# Side-chain changes in a minibinder against a CheX-like domain

The target, a chemotaxis phosphatase CheX-like domain-containing protein from Phycisphaerales: MQLEHTQSMNDVFCRVMESLAFYFVDPIDPHTIDIQRDMAVPYRKVSMRFEGPHVGNVILYLPQSAFSTIWANMLGVDEADPQSQEQQNDAICEILNVICGQLLTEIWGTDPVFDLCIPDMQDIDSANLSDVLTHPSTCSFNSDDGLILLEMIVDQTS

The starting design, a 63-residue minibinder: PIIYINYKDEDDEDDEDDEEIEELVRELRAQGVDIEVRKQRAAGGVKRLKRFLILILERFLRQ

Backbone model:
């Protein structure tokens, strides 16, 4: 069984990115995306594990250039310092924490207790994302840096 | 409200950091940013949370 929360995911992502990073995105239908045409820039995968009464991951697929854009926005400067990659990564981790916390609350309420783990980050080839685009819990967004994907996976219980 | 959940398995929390977090949350609320911090059973990630709240607050104070 696949659990689908795309309305909440769209609303949470847009709201959090605008509020914390002054970063404006527009939701789009992931079925309209052609990876070779639309995702031909370098990407990073940022995956946060949540554990508790429900277990899963919230996963952000972000153009590499968006890291510096978001950091510069958060500082209120025109361009990120070339030496600031660690701070850029940390900011994305904390933004994803807020996205994840908001999603867990909207889906399961305030009573369950969750543990969040610091996200795993890795460079990826967007050519490998065709399965992600077809997953029912994947949301996609236009941004000035390119397309962004947000995926939520809830592990099945036995 | 914006929800933040402390990470598990980070450095131990101390009492000074708790007071700093509470003040930062109050200052952010005064700027119109409503952040709710939810602590796990084993509190962690206080240094990351403090850096994040300072970053957000400083950005709003410059506006």
């Amino acid at each position: 069984m696949q659990l689908e929360h795309t309305q909440s995911m769209n609303d949470v992502f847009c709201r959090v990115m605008e509020s914390l990073a002054f970063y404006f995105v527009d939701p789009i239908d992931p079925h309209t995306i052609d990876i070779q045409r639309d995702m031909a820039v370098p990407y990073r995968k940022v995956s946060m594990r949540f554990e508790g009464p429900h277990v899963g991951n919230v996963i952000l697929y972000l153009p590499q250039s968006a890291f510096s854009t978001i950091w510069a926005n958060m500082l209120g400067v025109d361009e990120a310092d070339p030496q600031s990659q660690e701070q850029q990564n940390d900011a994305i981790c904390e933004i994803l924490n807020v996205i994840c916390g908001q999603l867990l609350t909207e889906i399961w309420g305030t009573d369950p207790v969750f543990d969040l783990c610091i996200p795993d980050m890795q460079d990826i080839d967007s050519a490998n994302l065709s399965d992600v685009l077809t997953h029912p819990s994947t949301c996609s967004f236009n941004s000035d840096d390119g397309l962004i994907l947000l995926e939520m996976i809830v592990d099945q219980t036995s | 409200p914006i929800i933040y959940i402390n990470y598990k398995d980070e450095d131990d929390e101390d009492d000074e950091d708790d007071e700093e977090i509470e003040e930062l949350v109050r200052e952010l609320r005064a700027q119109g940013v409503d952040i709710e911090v939810r602590k796990q059973r084993a509190a962690g990630g206080v240094k990351r949370l403090k850096r994040f709240l300072i970053l957000i607050l400083e950005r709003f104070l410059r506006q």

The site combined a helical face, including target Asp90, Glu94, Asn97 and Gly101, with a neighbouring strand running from Asp115 to Cys117. The binder's first strand and the following loop lay across both. Its second helix reached the target's acidic Asp90 and Glu94 and a largely hydrophobic patch around Leu20, Phe22, Trp71 and Met74.

All structures and binding changes described here came from computational prediction, not experimental observation.

## Round 1: p.Ile5Gln/p.Arg62Leu

This variant was likely to bind less avidly than the running best, at this point the starting design. Binder Ile5, in the first strand, had made a backbone hydrogen bond to target Asn97 and rested against Gly101 and Leu116. Binder Arg62, in the second helix, had hydrogen-bonded to the backbone of target Leu75. The variant could not be placed reliably. A polar glutamine may suit that nonpolar spot poorly, and leucine has no side-chain donor, but the two effects could not be separated.

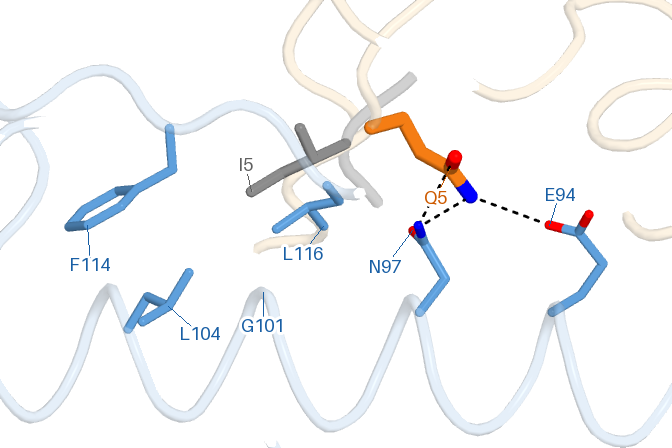
The p.Ile5Gln change, with the old side chain gray, the new one orange, and target residues including Asn97, Gly101 and Leu116 blue. Throughout, dashed lines are the polar contacts of just the one model drawn; a bond that most other predictions lack is treated as absent in the text.

## Round 2: p.Arg59Asp

This change gave a predicted loss of affinity. From the second helix, binder Arg59 had lain along target Phe22, Met74, Leu75 and Gly76 and hydrogen-bonded to the backbone of Asn73. No dependable binding mode emerged with aspartate, which is probably too short to cover that surface and cannot donate to a backbone carbonyl.

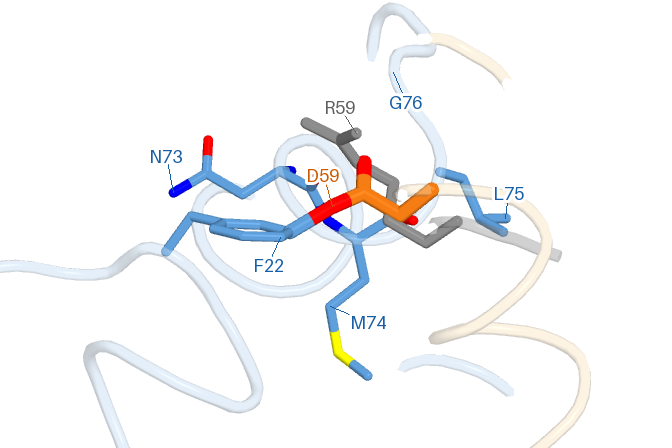
The p.Arg59Asp change with target Phe22 and Asn73 through Gly76.

## Round 3: p.Ile56Phe

For p.Ile56Phe, we expected weaker binding than the running best's. Binder Ile56, also in the second helix, had only grazed target Leu20, and the variant's placement was uncertain. The ring may have crowded its neighbours, although so faint a contact explains little.

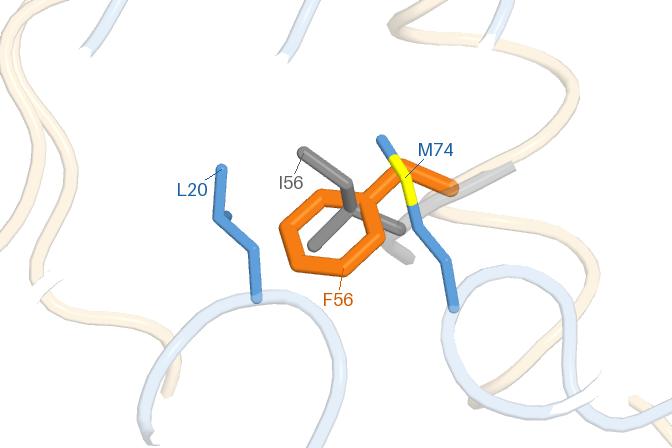
The p.Ile56Phe change with target Leu20 and Met74.

## Round 4: p.Gln40Asn

For p.Gln40Asn, predicted binding was much higher. In a binder loop, Gln40 had merely brushed target Phe114 and Asp115, whereas Asn40 hydrogen-bonded to both the Phe114 backbone and Asp115. Removing a methylene seems to have set the same amide at a better distance from its partners. This variant became the running best.

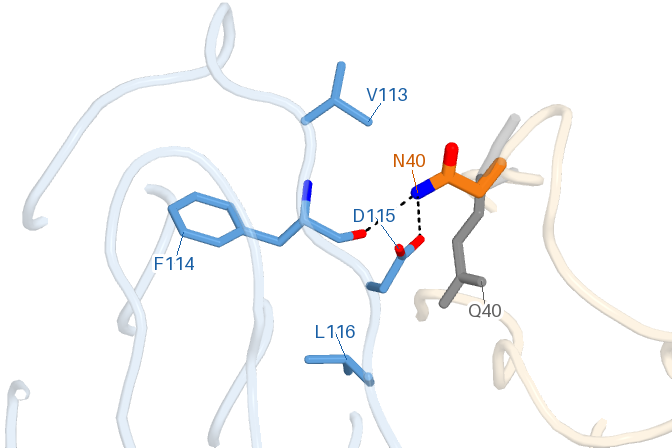
The p.Gln40Asn change with target Val113 through Leu116.

## Round 5: p.Gly45Asn

The p.Gly45Asn variant was likely to bind far less avidly than the running best. Neither residue at this binder loop position kept contact with the target. Elsewhere, binder Asn40 lost its hydrogen bond to target Asp115, and binder Arg48 came away from target Ile118. Glycine allows backbone angles that other residues find costly, so replacing it may have reshaped the loop between those positions.

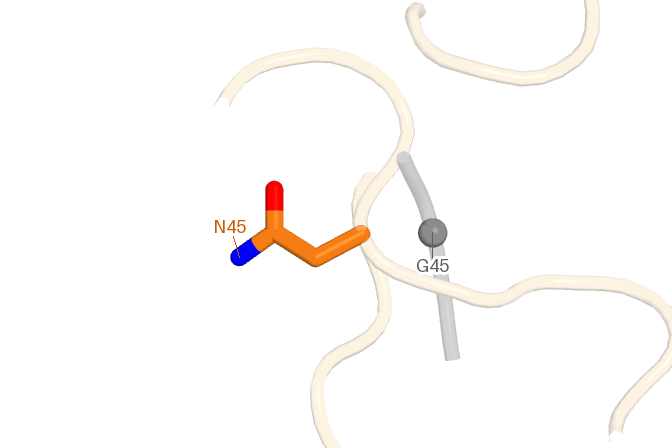
The p.Gly45Asn change, with no target residue near enough to draw.

## Round 6: p.Ile5Tyr

This substitution brought a large predicted drop in affinity. The backbone bond from binder Ile5 to target Asn97 and its contact with Leu116 gave way to a complex that could not be modelled with confidence. A compact, β-branched aliphatic residue may suit this strand position better than a bulky phenol.

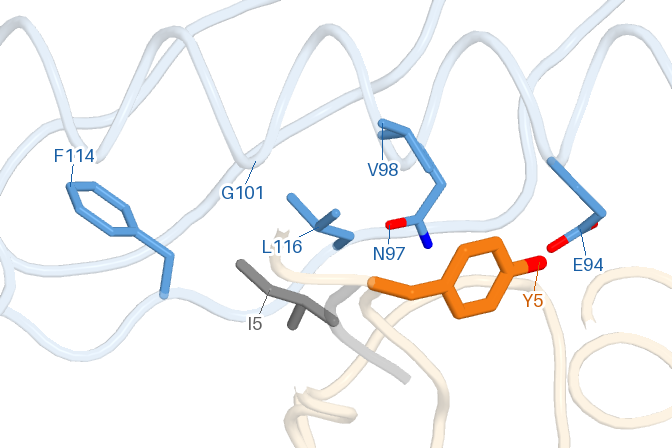
The p.Ile5Tyr variant laid onto the earlier design's pose, with target Asn97, Gly101, Phe114 and Leu116.

## Round 7: p.Phe52Ile

For p.Phe52Ile, we expected binding to be much weaker than the running best's. Binder Phe52 projected from the second helix against target Leu20, Met74, Glu94 and Ile95. With isoleucine, no convincing arrangement was found. Hydrophobicity alone was apparently insufficient, and the ring's breadth probably helped it span these residues.

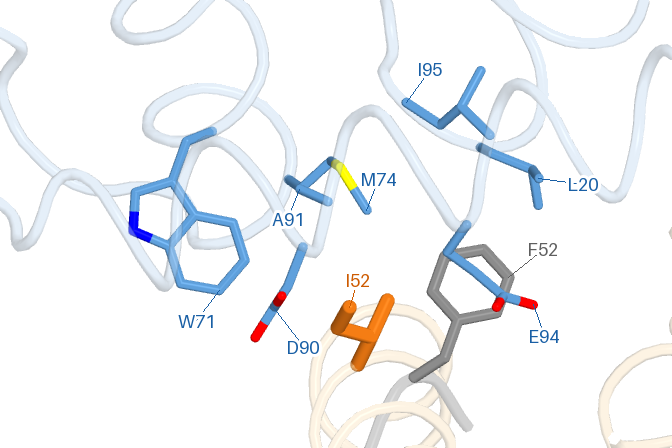
The p.Phe52Ile change with target residues including Leu20, Met74, Glu94 and Ile95.

## Round 8: p.Val46Ser

For p.Val46Ser, modelled binding was higher. Neither valine nor serine in this binder loop touched the target consistently, so the contacts did not explain the gain. A small polar residue may simply be more comfortable there. Ser46 joined Asn40 in the running best.

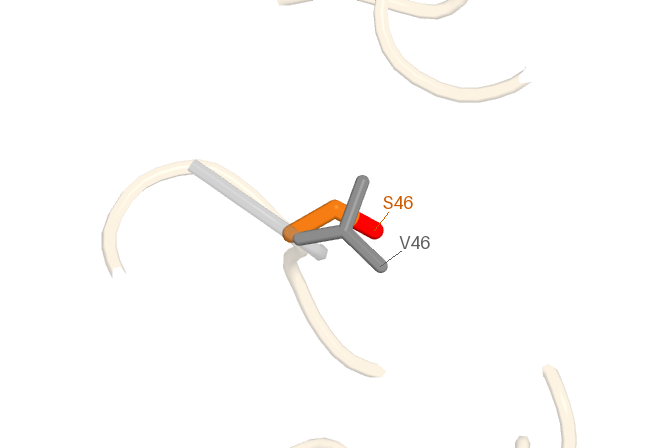
The p.Val46Ser change, with no target residue within drawing range.

## Round 9: p.Glu58Arg

The p.Glu58Arg variant was likely to bind far less avidly than the running best. Binder Glu58, in the second helix, had no lasting target contact, yet the variant could not be docked reliably. Reversing the charge might have disturbed an already arginine-rich helix, but the contacts offered no explanation.

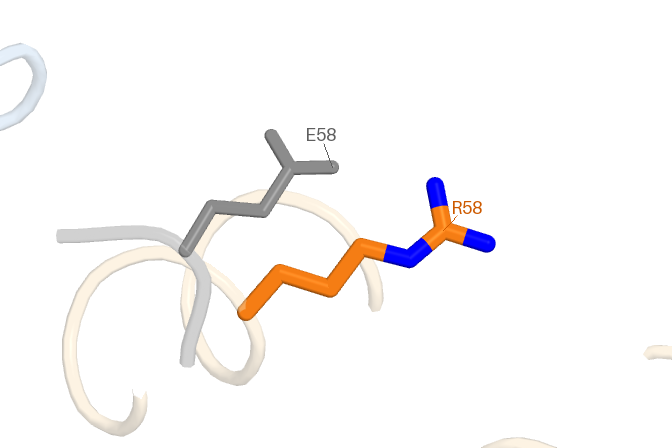
The p.Glu58Arg variant laid onto the earlier design's pose, with no target residue close enough to show.

## Round 10: p.Arg38Tyr

The prediction for p.Arg38Tyr was a large affinity loss. Binder Arg38, in the second strand, had hydrogen-bonded to target Thr105, while tyrosine leaned against Thr110 instead. Binder Asp9 also lost its hold on target Cys117 and Ile118, including a hydrogen bond to the Ile118 backbone. The rigid ring presumably could not reach Thr105 as the flexible arginine had.

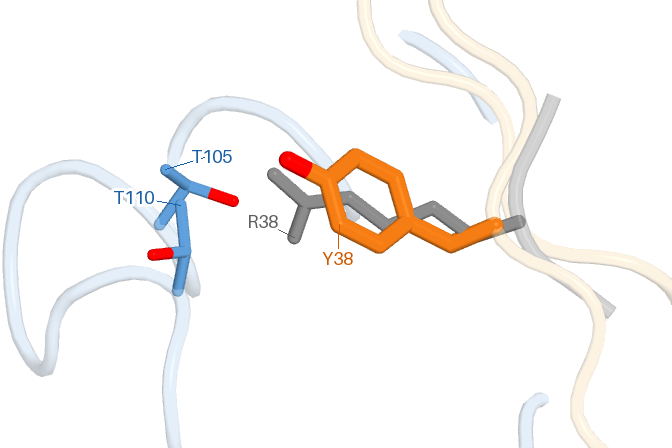
The p.Arg38Tyr change with target Thr105 and Thr110.

## Round 11: p.Ile5Tyr/p.Arg38Tyr

With both tyrosines, we expected far weaker binding than the running best's. This time binder Tyr5 could be placed. It kept the backbone bond to target Asn97 and the Leu116 contact, and added Gly101 and Phe114. Binder Tyr38, however, lacked the Thr105 bond and only skimmed target Thr110. Binder Phe52 traded target Ile95 for Val98, and binder Arg59 left target Leu75 and Gly76. Each change had fared badly alone, and the extra contacts at position 5 did not rescue the pair.

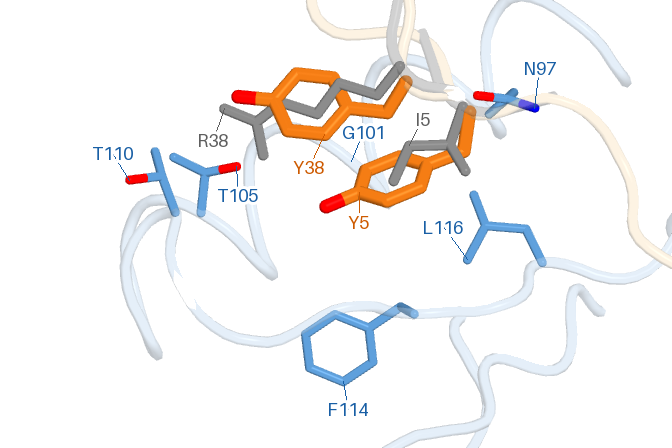
The p.Ile5Tyr/p.Arg38Tyr changes with target residues including Asn97, Thr105, Thr110 and Phe114.

## Round 12: p.Phe52Ile

For p.Phe52Ile, now on the Ser46 background, predicted binding was again much lower. Here the binder settled in a shifted position. Its Ile52 met target Trp71, Asp90, Ala91 and Glu94, giving up Leu20, Met74 and Ile95. Binder Ile56 moved against target Leu20 and Glu94, while binder Ile2 and Ile3 lost contacts with target Leu20, Val98 and Gly101. This suggested that the phenylalanine helped set the position of the whole binder.

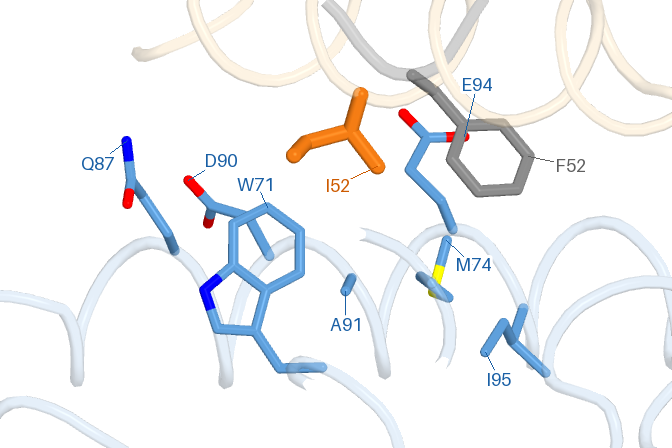
The p.Phe52Ile change with target residues including Trp71, Asp90, Ala91 and Glu94.

## Round 13: p.Tyr4Leu/p.Asn40Trp

This variant was likely to bind much less avidly than the running best. Binder Tyr4, in the first strand, had hydrogen-bonded to target Glu94 and lain against it and Asn97. Binder Asn40, in this background, touched target Val113 and bonded to the Phe114 backbone. The variant had no trustworthy pose. Leucine lacks the hydroxyl and tryptophan is far bulkier than asparagine, so either could have been responsible.

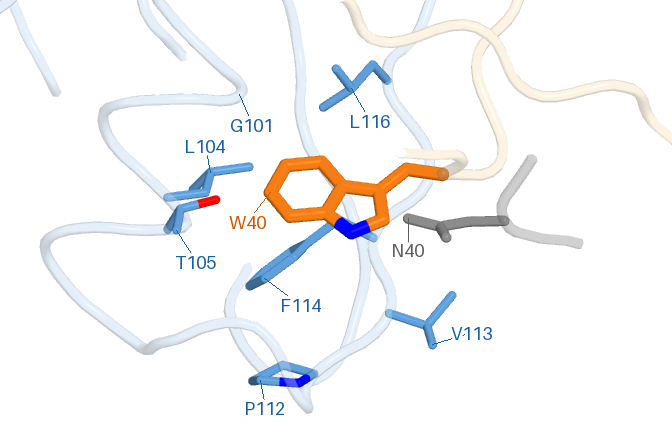
The p.Asn40Trp change with target residues including Val113, Phe114 and Leu116.

## Round 14: p.Asn40Gln

Restoring glutamine gave a large predicted loss of affinity. Binder Gln40 kept the Val113 contact and the hydrogen bond to the Phe114 backbone of the target, and also rested against Phe114. The contacts therefore did not account for the loss, but the preference for the shorter amide agreed with round 4.

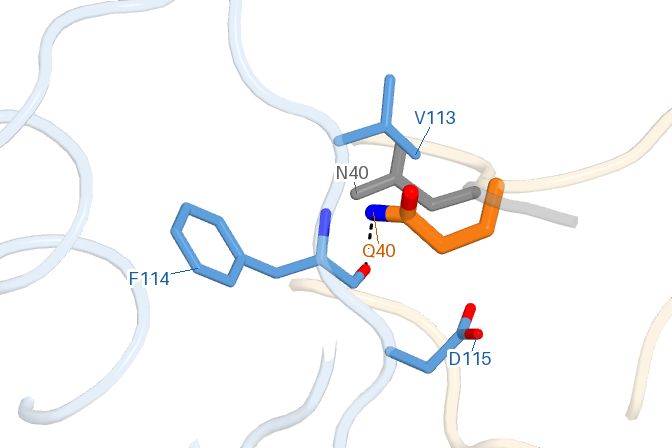
The p.Asn40Gln change with target Val113, Phe114 and Asp115.

## Round 15: p.Lys39Thr/p.Phe60Leu

For this pair, we expected stronger binding than the running best's. Neither binder position, 39 in a loop or 60 in the second helix, held a steady target contact before or after; Phe60's initial contact with target Phe22 had already faded. Binder Phe52 gained target Val98 and lost Leu20 and Ile95, and binder Ile2 also left Leu20. These shifts did not clearly explain the gain, and neither change could be credited alone. Both were carried forward.

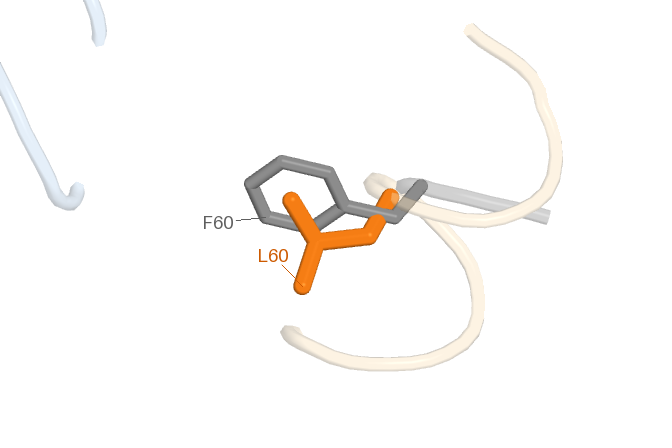
The p.Phe60Leu change, with no target residue near enough to appear.

## Round 16: p.Tyr4Phe/p.Ile5Tyr

For p.Tyr4Phe/p.Ile5Tyr, computed binding was far lower, and the binder's position was unresolved. Phenylalanine removed the hydroxyl through which binder Tyr4 could bond to target Glu94, while tyrosine replaced the isoleucine beside target Asn97 and Leu116. Because p.Ile5Tyr had already fared badly alone, this round could not establish the hydroxyl's worth.

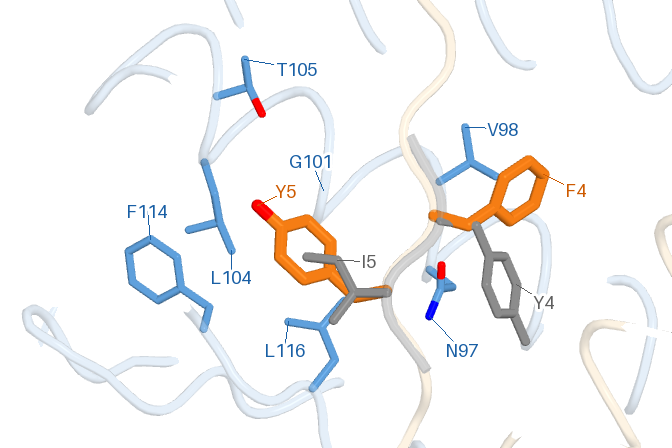
The p.Tyr4Phe/p.Ile5Tyr changes with target residues including Asn97, Gly101 and Leu116.

## Round 17: p.Lys8Gln

The p.Lys8Gln variant was likely to bind far less avidly than the running best. From the loop after the first strand, binder Lys8 had formed a salt bridge with target Glu51, touched Asp115 and Cys117, and paired backbone to backbone with Leu116. Glutamine only brushed target Ile118. Binder Tyr7 lost target Cys117, Pro119 and its bond to the Cys93 backbone, although binder Ile2, Tyr4 and Ile5 gained contacts. The positive charge probably helped hold this loop against the target strand.

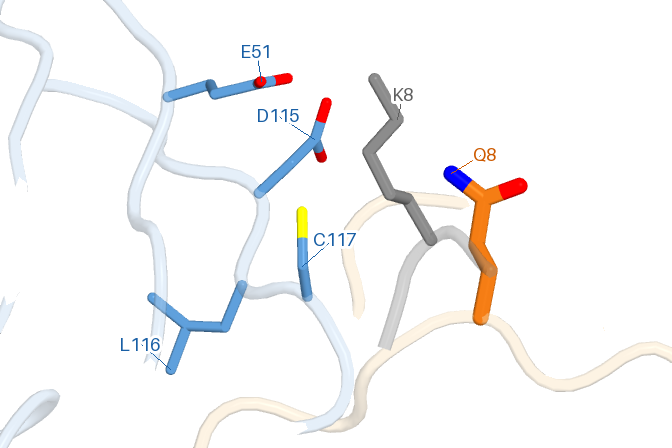
The p.Lys8Gln change with target Glu51 and Asp115 through Cys117.

## Round 18: p.Asp9Met

This change led to a large predicted fall in affinity. In the same loop, binder Asp9 had sat against target Cys117 and Ile118 and hydrogen-bonded to the Ile118 backbone, whereas methionine made no lasting contact. Binder Lys8 lost target Cys117 and binder Ile3 lost target Thr105, while binder Ile2 and Ile5 gained target Leu20 and Gly101, respectively. A short carboxylate can accept a hydrogen bond from a backbone amide, which may explain its advantage even beside hydrophobic residues.

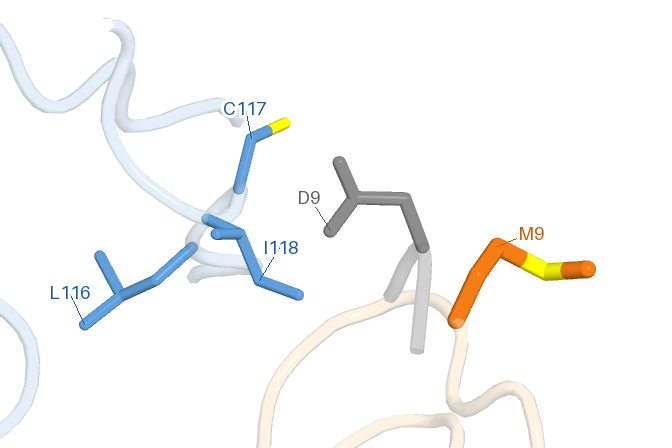
The p.Asp9Met change with target Leu116, Cys117 and Ile118.

## Round 19: p.Arg48Val

For p.Arg48Val, we expected much weaker binding than the running best's. Binder Arg48, in the second helix, had formed salt bridges with target Asp90 and Glu94 and lain against Ile118. The variant could not be positioned with any certainty. Valine has neither the charge nor the reach, and probably left that acidic patch without a key partner.

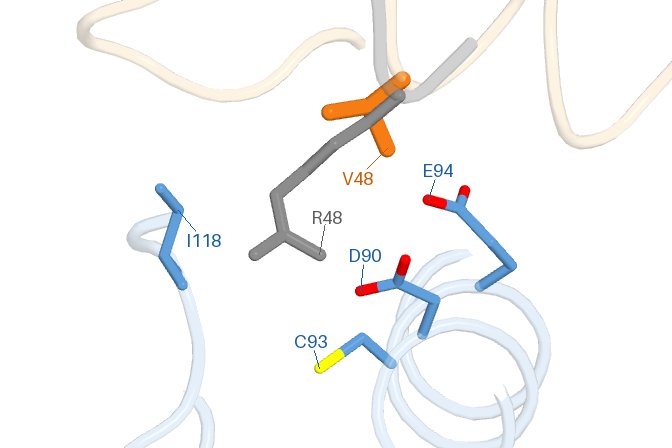
The p.Arg48Val change with target Asp90, Cys93, Glu94 and Ile118.

## The best design and what the target wants

The best design overall came from round 15 and carried p.Lys39Thr/p.Gln40Asn/p.Val46Ser/p.Phe60Leu. It was predicted to bind far better than the start, with a confidently modelled interface.

Its sequence: PIIYINYKDEDDEDDEDDEEIEELVRELRAQGVDIEVRTNRAAGGSKRLKRFLILILERLLRQ

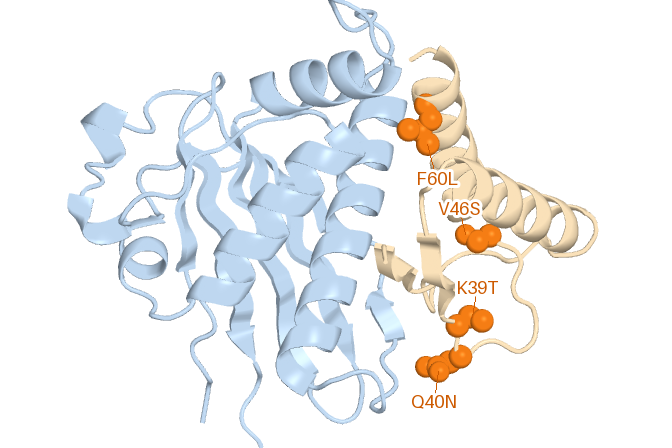
The whole final complex, with the target pale blue, the binder pale orange and the side chains that differ from the start as orange spheres.

Along the target strand and its flanking loops, the predictions favored precisely placed polar groups: binder Lys8 for target Glu51, binder Asp9 for the target's Ile118 backbone, and the short amide of binder Asn40 near target Phe114 and Asp115. Binder Tyr7 bridged the target's helix and strand, touching Met48, Asn97 and Leu116 through Pro119 and bonding to Cys93 and Glu94, though it was never varied. Binder Tyr4 also bonded to target Glu94 but was never changed alone.

On the helical face, the predictions favored long, basic side chains: binder Arg48 at target Asp90 and Glu94, binder Arg38 at target Thr105, and binder Arg59 across target Phe22 and Met74 to the Asn73 backbone. They also favored a compact aliphatic residue at binder position 5, beside target Leu116, and an aromatic ring at binder position 52, against target Met74, Glu94 and Val98.

The predictions argued against extra bulk at binder positions 5 and 56, a longer side chain at 40, and removal or reversal of the charges that were tested at the interface. Away from it, they favored keeping binder Gly45 and Glu58, and adopting Ser46 and the Thr39/Leu60 pair, for reasons the contacts left open.